Designing a minibinder against carboxymethylenebutenolidase from Hyphomicrobiales

Target sequence: MSITRRNLLIGAAIAASSTAQAQQDKSISMPVTAQRNAFKSGGKAIAVETFQGSGTSPRPTLLMLHGADGLSYNSQYREAARDVAAAGYQVHLVHYLDRTGERRASFSTLFQNFMPWMSTVQDALTFAANHPGANPGRIGIVGISLGAALGLAVSSTDPRVKALVNYFGPLPQGAIATTSRLPPTLVLHGSADPIVPVANAYAVEALLRQQNVPHEVKVYPGQGHGFRGAAEEDATRRALAFLQRHLAGNTASMGSGPLSVDG

Starting binder sequence: DDDDDDDAYLEELFIALIYIQPIMVGLSEKDLKIIEKIAKKSKNAEELVEKLEKAGLDFNDKQKKSFKKFKKKAKKIEEKKK

Backbone model:
């Protein structure tokens, strides 16, 4: 049978309206290619899944940093990477747990592994800057949960990060460099998050205000550690708009020139 | 009960990142290695609290405040498991 058995989800996967809508969106959207790459970090081979839509290069580039659950148990990171790539980005889903050989982050080794993971994310920035089709001056990070903490920590020390999207991450205060300024940052958090209390979003906001850094904060009433329904759609829309403003687009935004008078 | 274990696992990981990681700033290299070794031998956050208290590390006032918050949160997580 020349058709892969998994591709027959056409008939079997039509179970809910959201599933059917996602299938149709994939069928009418621009093709997104996925390619497995690798780079070396601390003597380890680090896998990267690179997602890219059709279109012209160079492109703005994103590192996507997964949560503590890793990539073996959650396909939603790949789905998000495809959606962002379809919007015109080169997206690298970084398997940073390969640095330490774990399938998910572990409480018992967190303190030994956080700094190695930061260095692996920095090595991923080098990989991304040198990847075909990249614009090295337009690299951002989208971090989810633990990945958002890593994104904050790395962005505080590495000026190559030009924009940061923080999905419900804790503030890793001990790992934040005091000598450098965070990039433009978007914070997305649920008010009822039982894992990472929303106070962490407000702590990040306070840091960004103290540094006089462009930022946006959206707290979703009643949402937990992950967004559903209208909140999930709104978060995606805000993330893409923020990245367009601070990474992909120009900075001729509001209030600085003739455009603000009568465009 | 796998869902309960996953919730406790995530909560313990993040309270350690929020409240213990900042304590490590400013400690001697020797004291940092002590914390790392104790964490590797600790099965959960409450056991980490117990072992860190026995180790008698010389915390300043800010570190003590953060440790107190960690201890309180660790106790709550263990109570949820019952």

All structures here are computer models, and all binding effects are predicted from them rather than measured.

Round 1. What is the predicted effect of S42I+N44Y on binding?

Result: Decline, and a large one. The binder's Ser42 and Asn44 sit in a loop that brushes the target's Phe107, with Ser42 also near Ser108. With larger, more hydrophobic side chains there, the binder finds no reliable placement. The loop may need its small polar residues, though the pair cannot tell us which one matters.

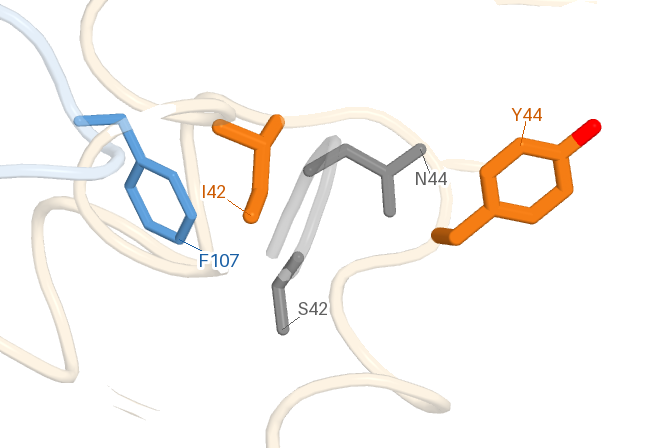
S42I+N44Y laid onto the earlier pose beside target Phe107, with old side chains gray, new ones orange and target residues blue. Here and below, any dashes link polar atoms that lie close in one sampled model; a bond that most other predictions lack is treated as absent in the text.

Round 2. If F14Q+K40F were made, would predicted binding suffer?

Result: Yes, severely. The binder's Phe14, on helix 1, rests against the target's Ser145, Leu146, Pro170, Ile195 and Val196, while Lys40, on helix 2, meets Gln112. The variant cannot be positioned with any certainty. Putting a polar amide into that mostly hydrophobic patch is a plausible cause, but K40F may contribute.

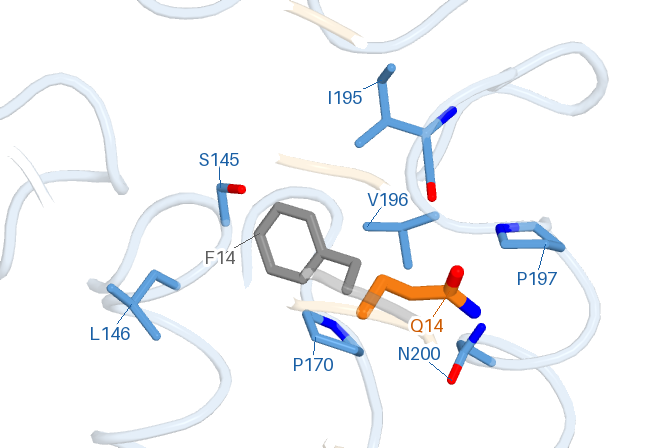
F14Q with target Ser145, Leu146, Pro170, Ile195 and Val196.

Round 3. Is Q21E+S42Y predicted to be the better binder?

Result: No, it is predicted to be worse. On the binder, Glu21 sits closer against the target's Gly174 than glutamine did, and Tyr42 reaches Phe107, Ser108 and Phe111, hydrogen bonding to the Phe107 backbone. Yet the binder's Asp6 loses its salt bridge to the target's Arg104, and its Leu48 leaves Phe107. Local gains may come at the expense of the fit elsewhere.

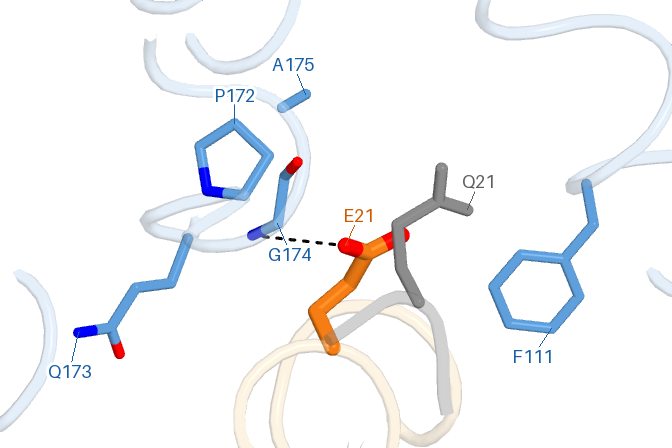
Q21E with target Phe111, Pro172, Gln173 and Gly174.

Round 4. Does L13H+V25I weaken or strengthen the modelled grip?

Result: It weakens it greatly. His13, on binder helix 1, keeps leucine's contacts with the target's Ala105 and Ser106 and adds Leu110. Ile25, in the following loop, meets Gly174 as valine did. The contacts do not explain the drop, although partly burying a polar histidine could be costly.

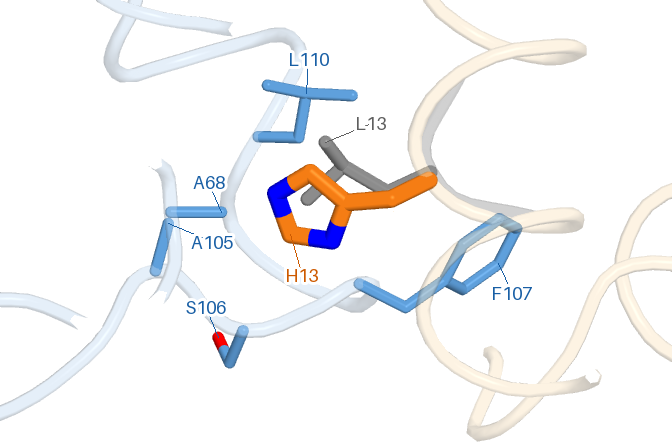
L13H with target Ala105, Ser106, Phe107 and Leu110.

Round 5. Does P22D+A45I compromise predicted binding relative to the best design so far?

Result: Yes, badly. Both binder positions stay peripheral, 22 on helix 1 near the target's Gln173 and Gly174, and 45 on helix 3 near Phe107. Elsewhere the binder gains contacts with Leu110 and Ile195, while its Met24 loses Phe111. The substitutions may disturb how the helices settle, but the contacts offer no clear cause.

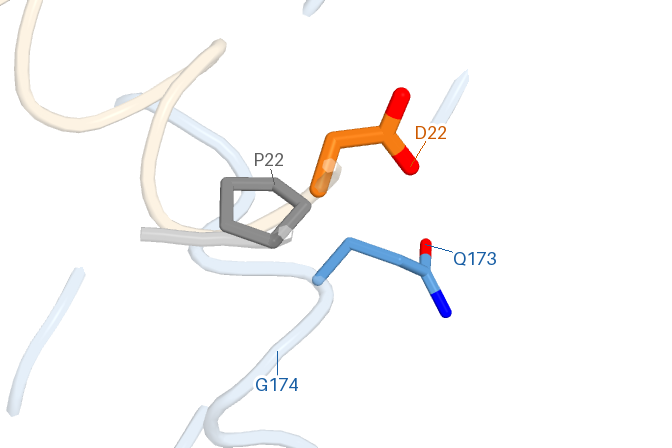
P22D with target Gln173 and Gly174.

Round 6. What verdict describes the predicted consequence of F14M?

Result: Improvement. The binder's Met14 keeps the target's Leu146, Pro170 and Val196 and gives up Ser145 and Ile195. Methionine is hydrophobic like phenylalanine, but slimmer and more flexible, so it probably fits this patch more comfortably. That reading also agrees with the poor showing of the glutamine variant. F14M is carried forward into the new best design so far.

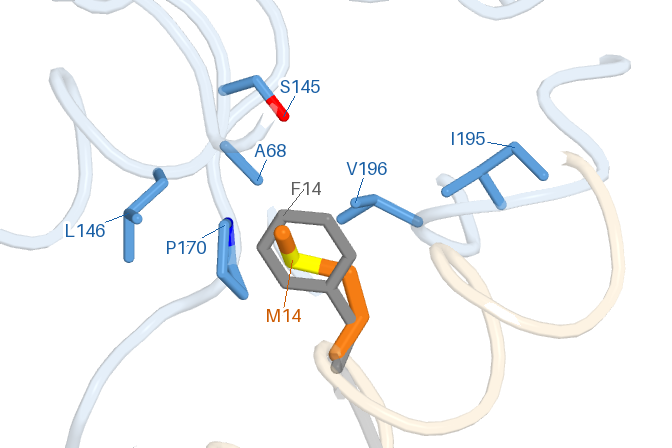
F14M with target Ser145, Leu146, Pro170, Ile195 and Val196.

Round 7. With E11N+I18V, would we expect binding to suffer?

Result: Yes, a large loss is predicted. Both positions lie on binder helix 1. Asn11 stays against the target's Ile195 and adds a hydrogen bond to the Pro194 backbone. Val18, however, only grazes Pro170 and Asn200, which isoleucine reached well. The shorter side chain may leave a gap that the hydrogen bond cannot pay for, though neither substitution is tested alone.

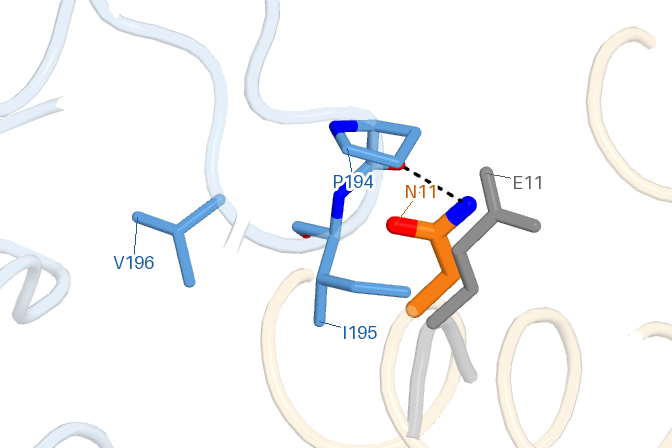
E11N with target Pro194, Ile195 and Val196.

Round 8. Is M24F predicted to bind better?

Result: No, it is predicted to be comparable. At the end of binder helix 1, Phe24 lies against the target's Phe111 just as methionine did, and the binder's Leu13 picks up Phe107. Either hydrophobic side chain seems able to cover this ring, with no evident reward for being aromatic. Met24 stays.

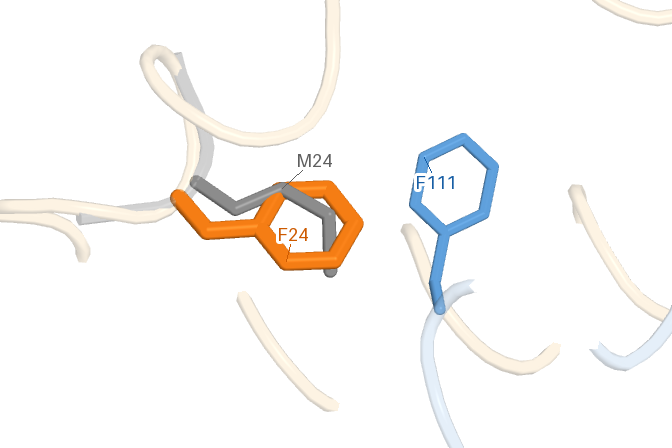
M24F with target Phe111.

Round 9. Would you expect D6E+L17I to loosen or tighten the grip?

Result: It tightens the predicted grip. On binder helix 1, the longer Glu6 preserves the salt bridge to the target's Arg104. Ile17 keeps Pro172 and trades Phe114 for Leu110 and Pro170. The binder's Tyr9 also gains the target's Ala68, and its Leu13 gains Phe107. Isoleucine's branching close to the backbone may suit this hydrophobic surface, or glutamate's reach may let the helix settle, and we cannot divide the credit. Both are carried forward alongside F14M.

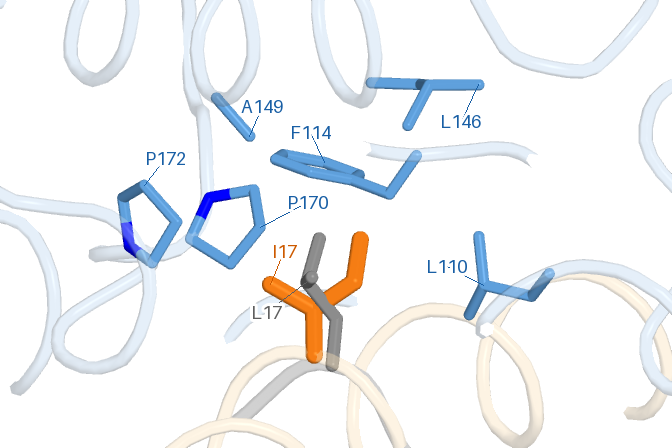
L17I with target Leu110, Phe114, Pro170 and Pro172.

Round 10. Against this updated design, does I20F+S42D compromise predicted binding?

Result: Yes, substantially. Phe20, on binder helix 1, still meets the target's Phe111, and Asp42 remains at the fringe of Phe107 and Ser108. Farther away, the binder's Tyr9 loses Ala68 and its Met14 loses Leu146. A bulkier ring or a newly charged loop could be nudging helix 1 out of place.

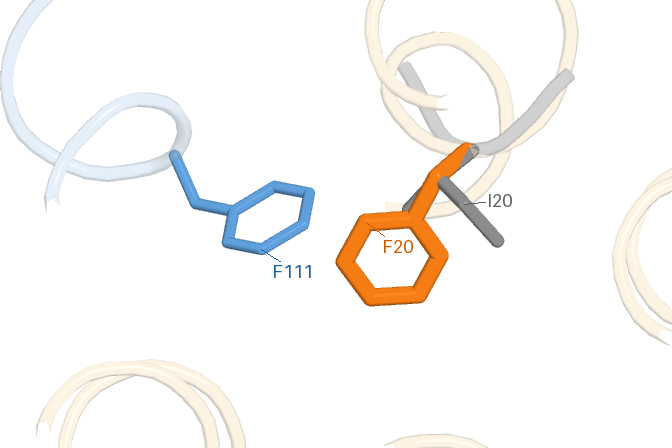
I20F with target Phe111.

Round 11. What is I17Q+V25A predicted to do to binding?

Result: Decline, by a wide margin. The binder's Gln17 touches the target's Phe114 but lets go of Leu110, Pro170 and Pro172, while Ala25 still meets Gly174. Contacts from the binder's Tyr9 to Ala68 and Gln21 to Phe114 also disappear. Since leucine and isoleucine both serve at 17, a polar side chain on this hydrophobic surface is the likelier culprit.

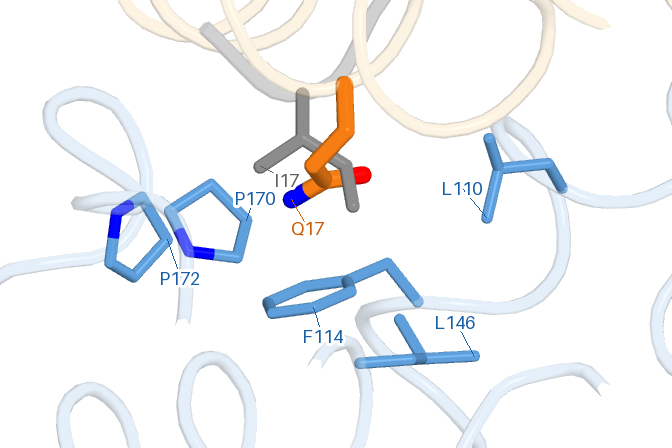
I17Q with target Leu110, Phe114, Leu146, Pro170 and Pro172.

Round 12. If we made I18Y+P22Y, would modelled binding suffer?

Result: Yes, heavily. The binder's Ile18 fits against the target's Pro170 and Asn200, and Pro22 skims Gln173 and Gly174. With tyrosines at both, no dependable arrangement of the complex emerges. The rings may be too large for this side of helix 1, and removing proline may also alter the helix's shape.

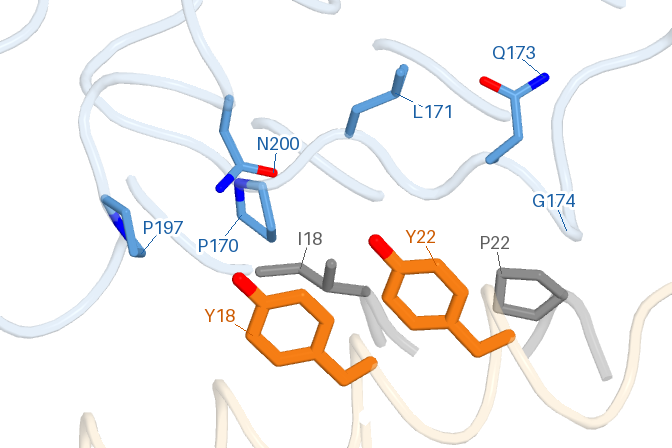
I18Y+P22Y laid onto the earlier pose, with target Pro170, Gln173, Gly174 and Asn200.

Round 13. Is D58V predicted to make the better binder?

Result: No, it comes out about the same. Position 58 lies in a binder loop, and neither aspartate nor valine holds a lasting contact with the target, which probably explains the indifference. A hydrogen bond appears between the binder's Lys40 and the target's Gln112, without clear benefit. Asp58 stays.

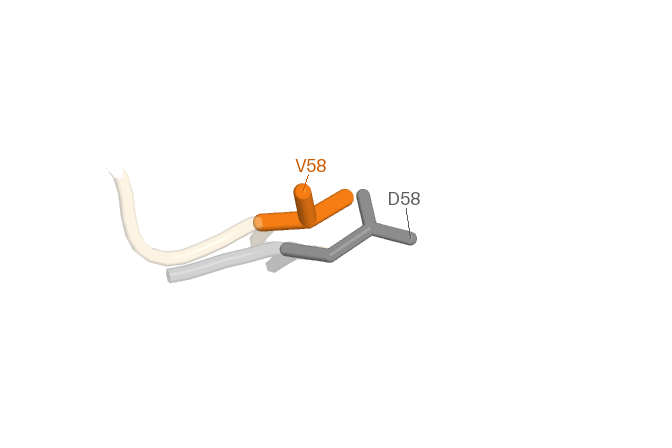
D58V, with no target residue close enough to be drawn.

Round 14. Does D7I+I18R weaken or strengthen the computed grip?

Result: It weakens it. On binder helix 1, Ile7 makes less contact with the target's Ile195 than aspartate did, and Arg18 exchanges Pro170 and Asn200 for Leu171. The binder's Tyr9 loses Ala68, including a hydrogen bond to its backbone. Variants with valine, tyrosine and arginine at 18 have all fallen behind, suggesting that isoleucine's size and shape suit the spot, although each carried a second substitution.

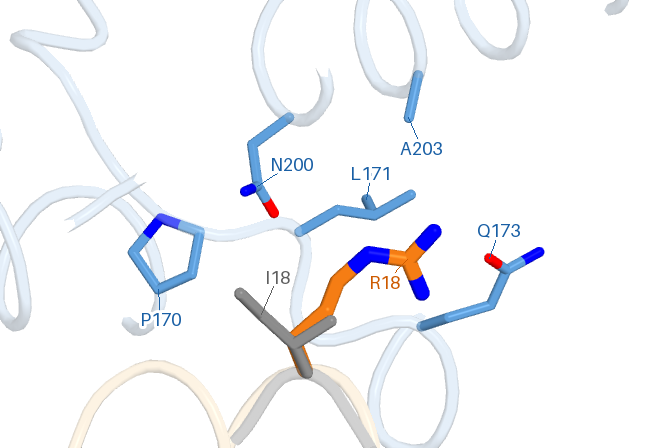
I18R with target Pro170, Leu171 and Asn200.

Round 15. Does N44V compromise predicted binding?

Result: Yes, drastically. The binder's Asn44 only brushes the target's Phe107, yet valine alone leaves the model unable to place the binder reliably. So faint a contact cannot explain this. Asparagine often supports turns and caps the start of a helix, and it may do so here just before helix 3. That would also fit the outcome with tyrosine in round 1.

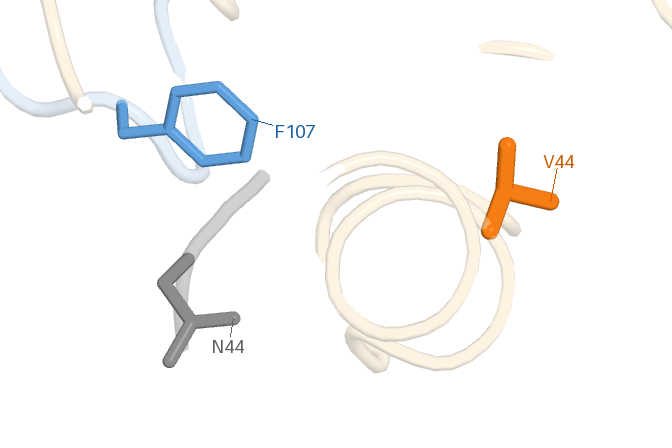
N44V laid onto the earlier pose beside target Phe107.

Round 16. What verdict sums up the predicted effect of F70L?

Result: Decline. Phe70 reaches from binder helix 4 to the target's Phe107, whereas leucine makes no consistent contact with the target. The aromatic ring probably supplies reach and a broad surface that leucine lacks. Phe70 stays.

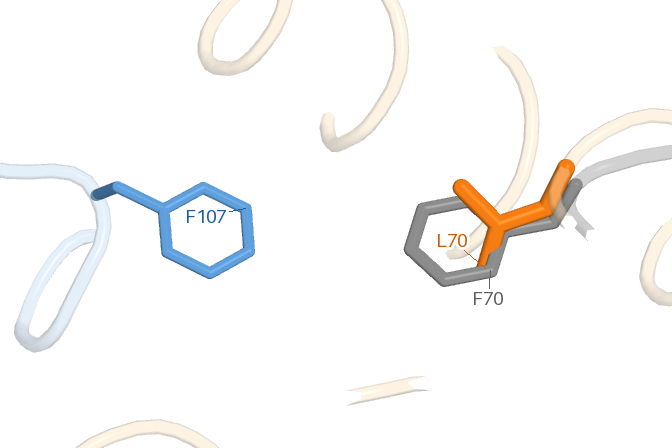
F70L with target Phe107.

The best design overall is the one from round 9, carrying D6E+F14M+L17I. It is predicted to bind far better than the starting design, and its interface is modelled with confidence.

Final binder sequence: DDDDDEDAYLEELMIAIIYIQPIMVGLSEKDLKIIEKIAKKSKNAEELVEKLEKAGLDFNDKQKKSFKKFKKKAKKIEEKKK

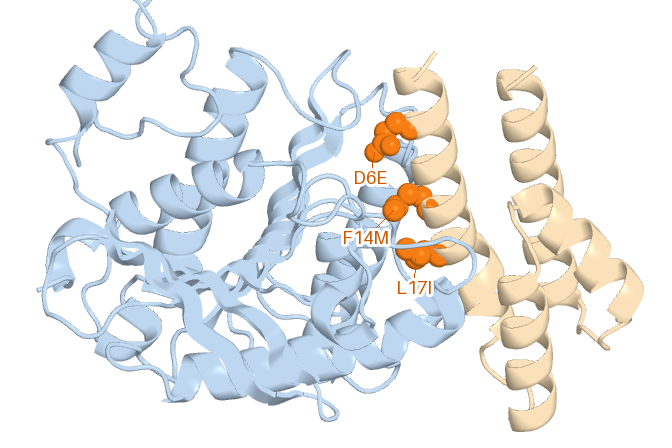
The whole final complex, with the target pale blue, the binder pale orange and the side chains that differ from the start as orange spheres.

So what does this target want? The predictions favor a long binder helix with a well-fitted hydrophobic face. They favor flexible methionine at binder position 14 against the target's Leu146, Pro170 and Val196. With less certainty, because those substitutions came in pairs, they favor isoleucine at 17 against Leu110, Pro170 and Pro172, isoleucine at 18 against Pro170 and Asn200, and leucine at 13 against the stretch from Ala105 to Leu110.

The target's Phe107 and Phe111 form a further hydrophobic anchor, covered by binder residues including Ala16, Ile20, Met24, Leu48 and Phe70. Position 70 does better with an aromatic ring than with leucine, while 24 accepts methionine or phenylalanine. Near the start of helix 1, the favored design keeps an acidic residue at 6 paired with the target's Arg104, and Tyr9 hydrogen bonded to the backbone of Ala68 and Ala105.

The predictions argue against polar or charged replacements at binder positions 13, 14, 17 and 18, and against extra bulk at 18 and 20, though all of that evidence comes from paired substitutions. They favor keeping Asn44 and, more tentatively, Ser42 and Pro22, despite how little these touch the target. An added contact or hydrogen bond is not enough in these models, which appear to reward side chains that fit while leaving the rest of the interface in place.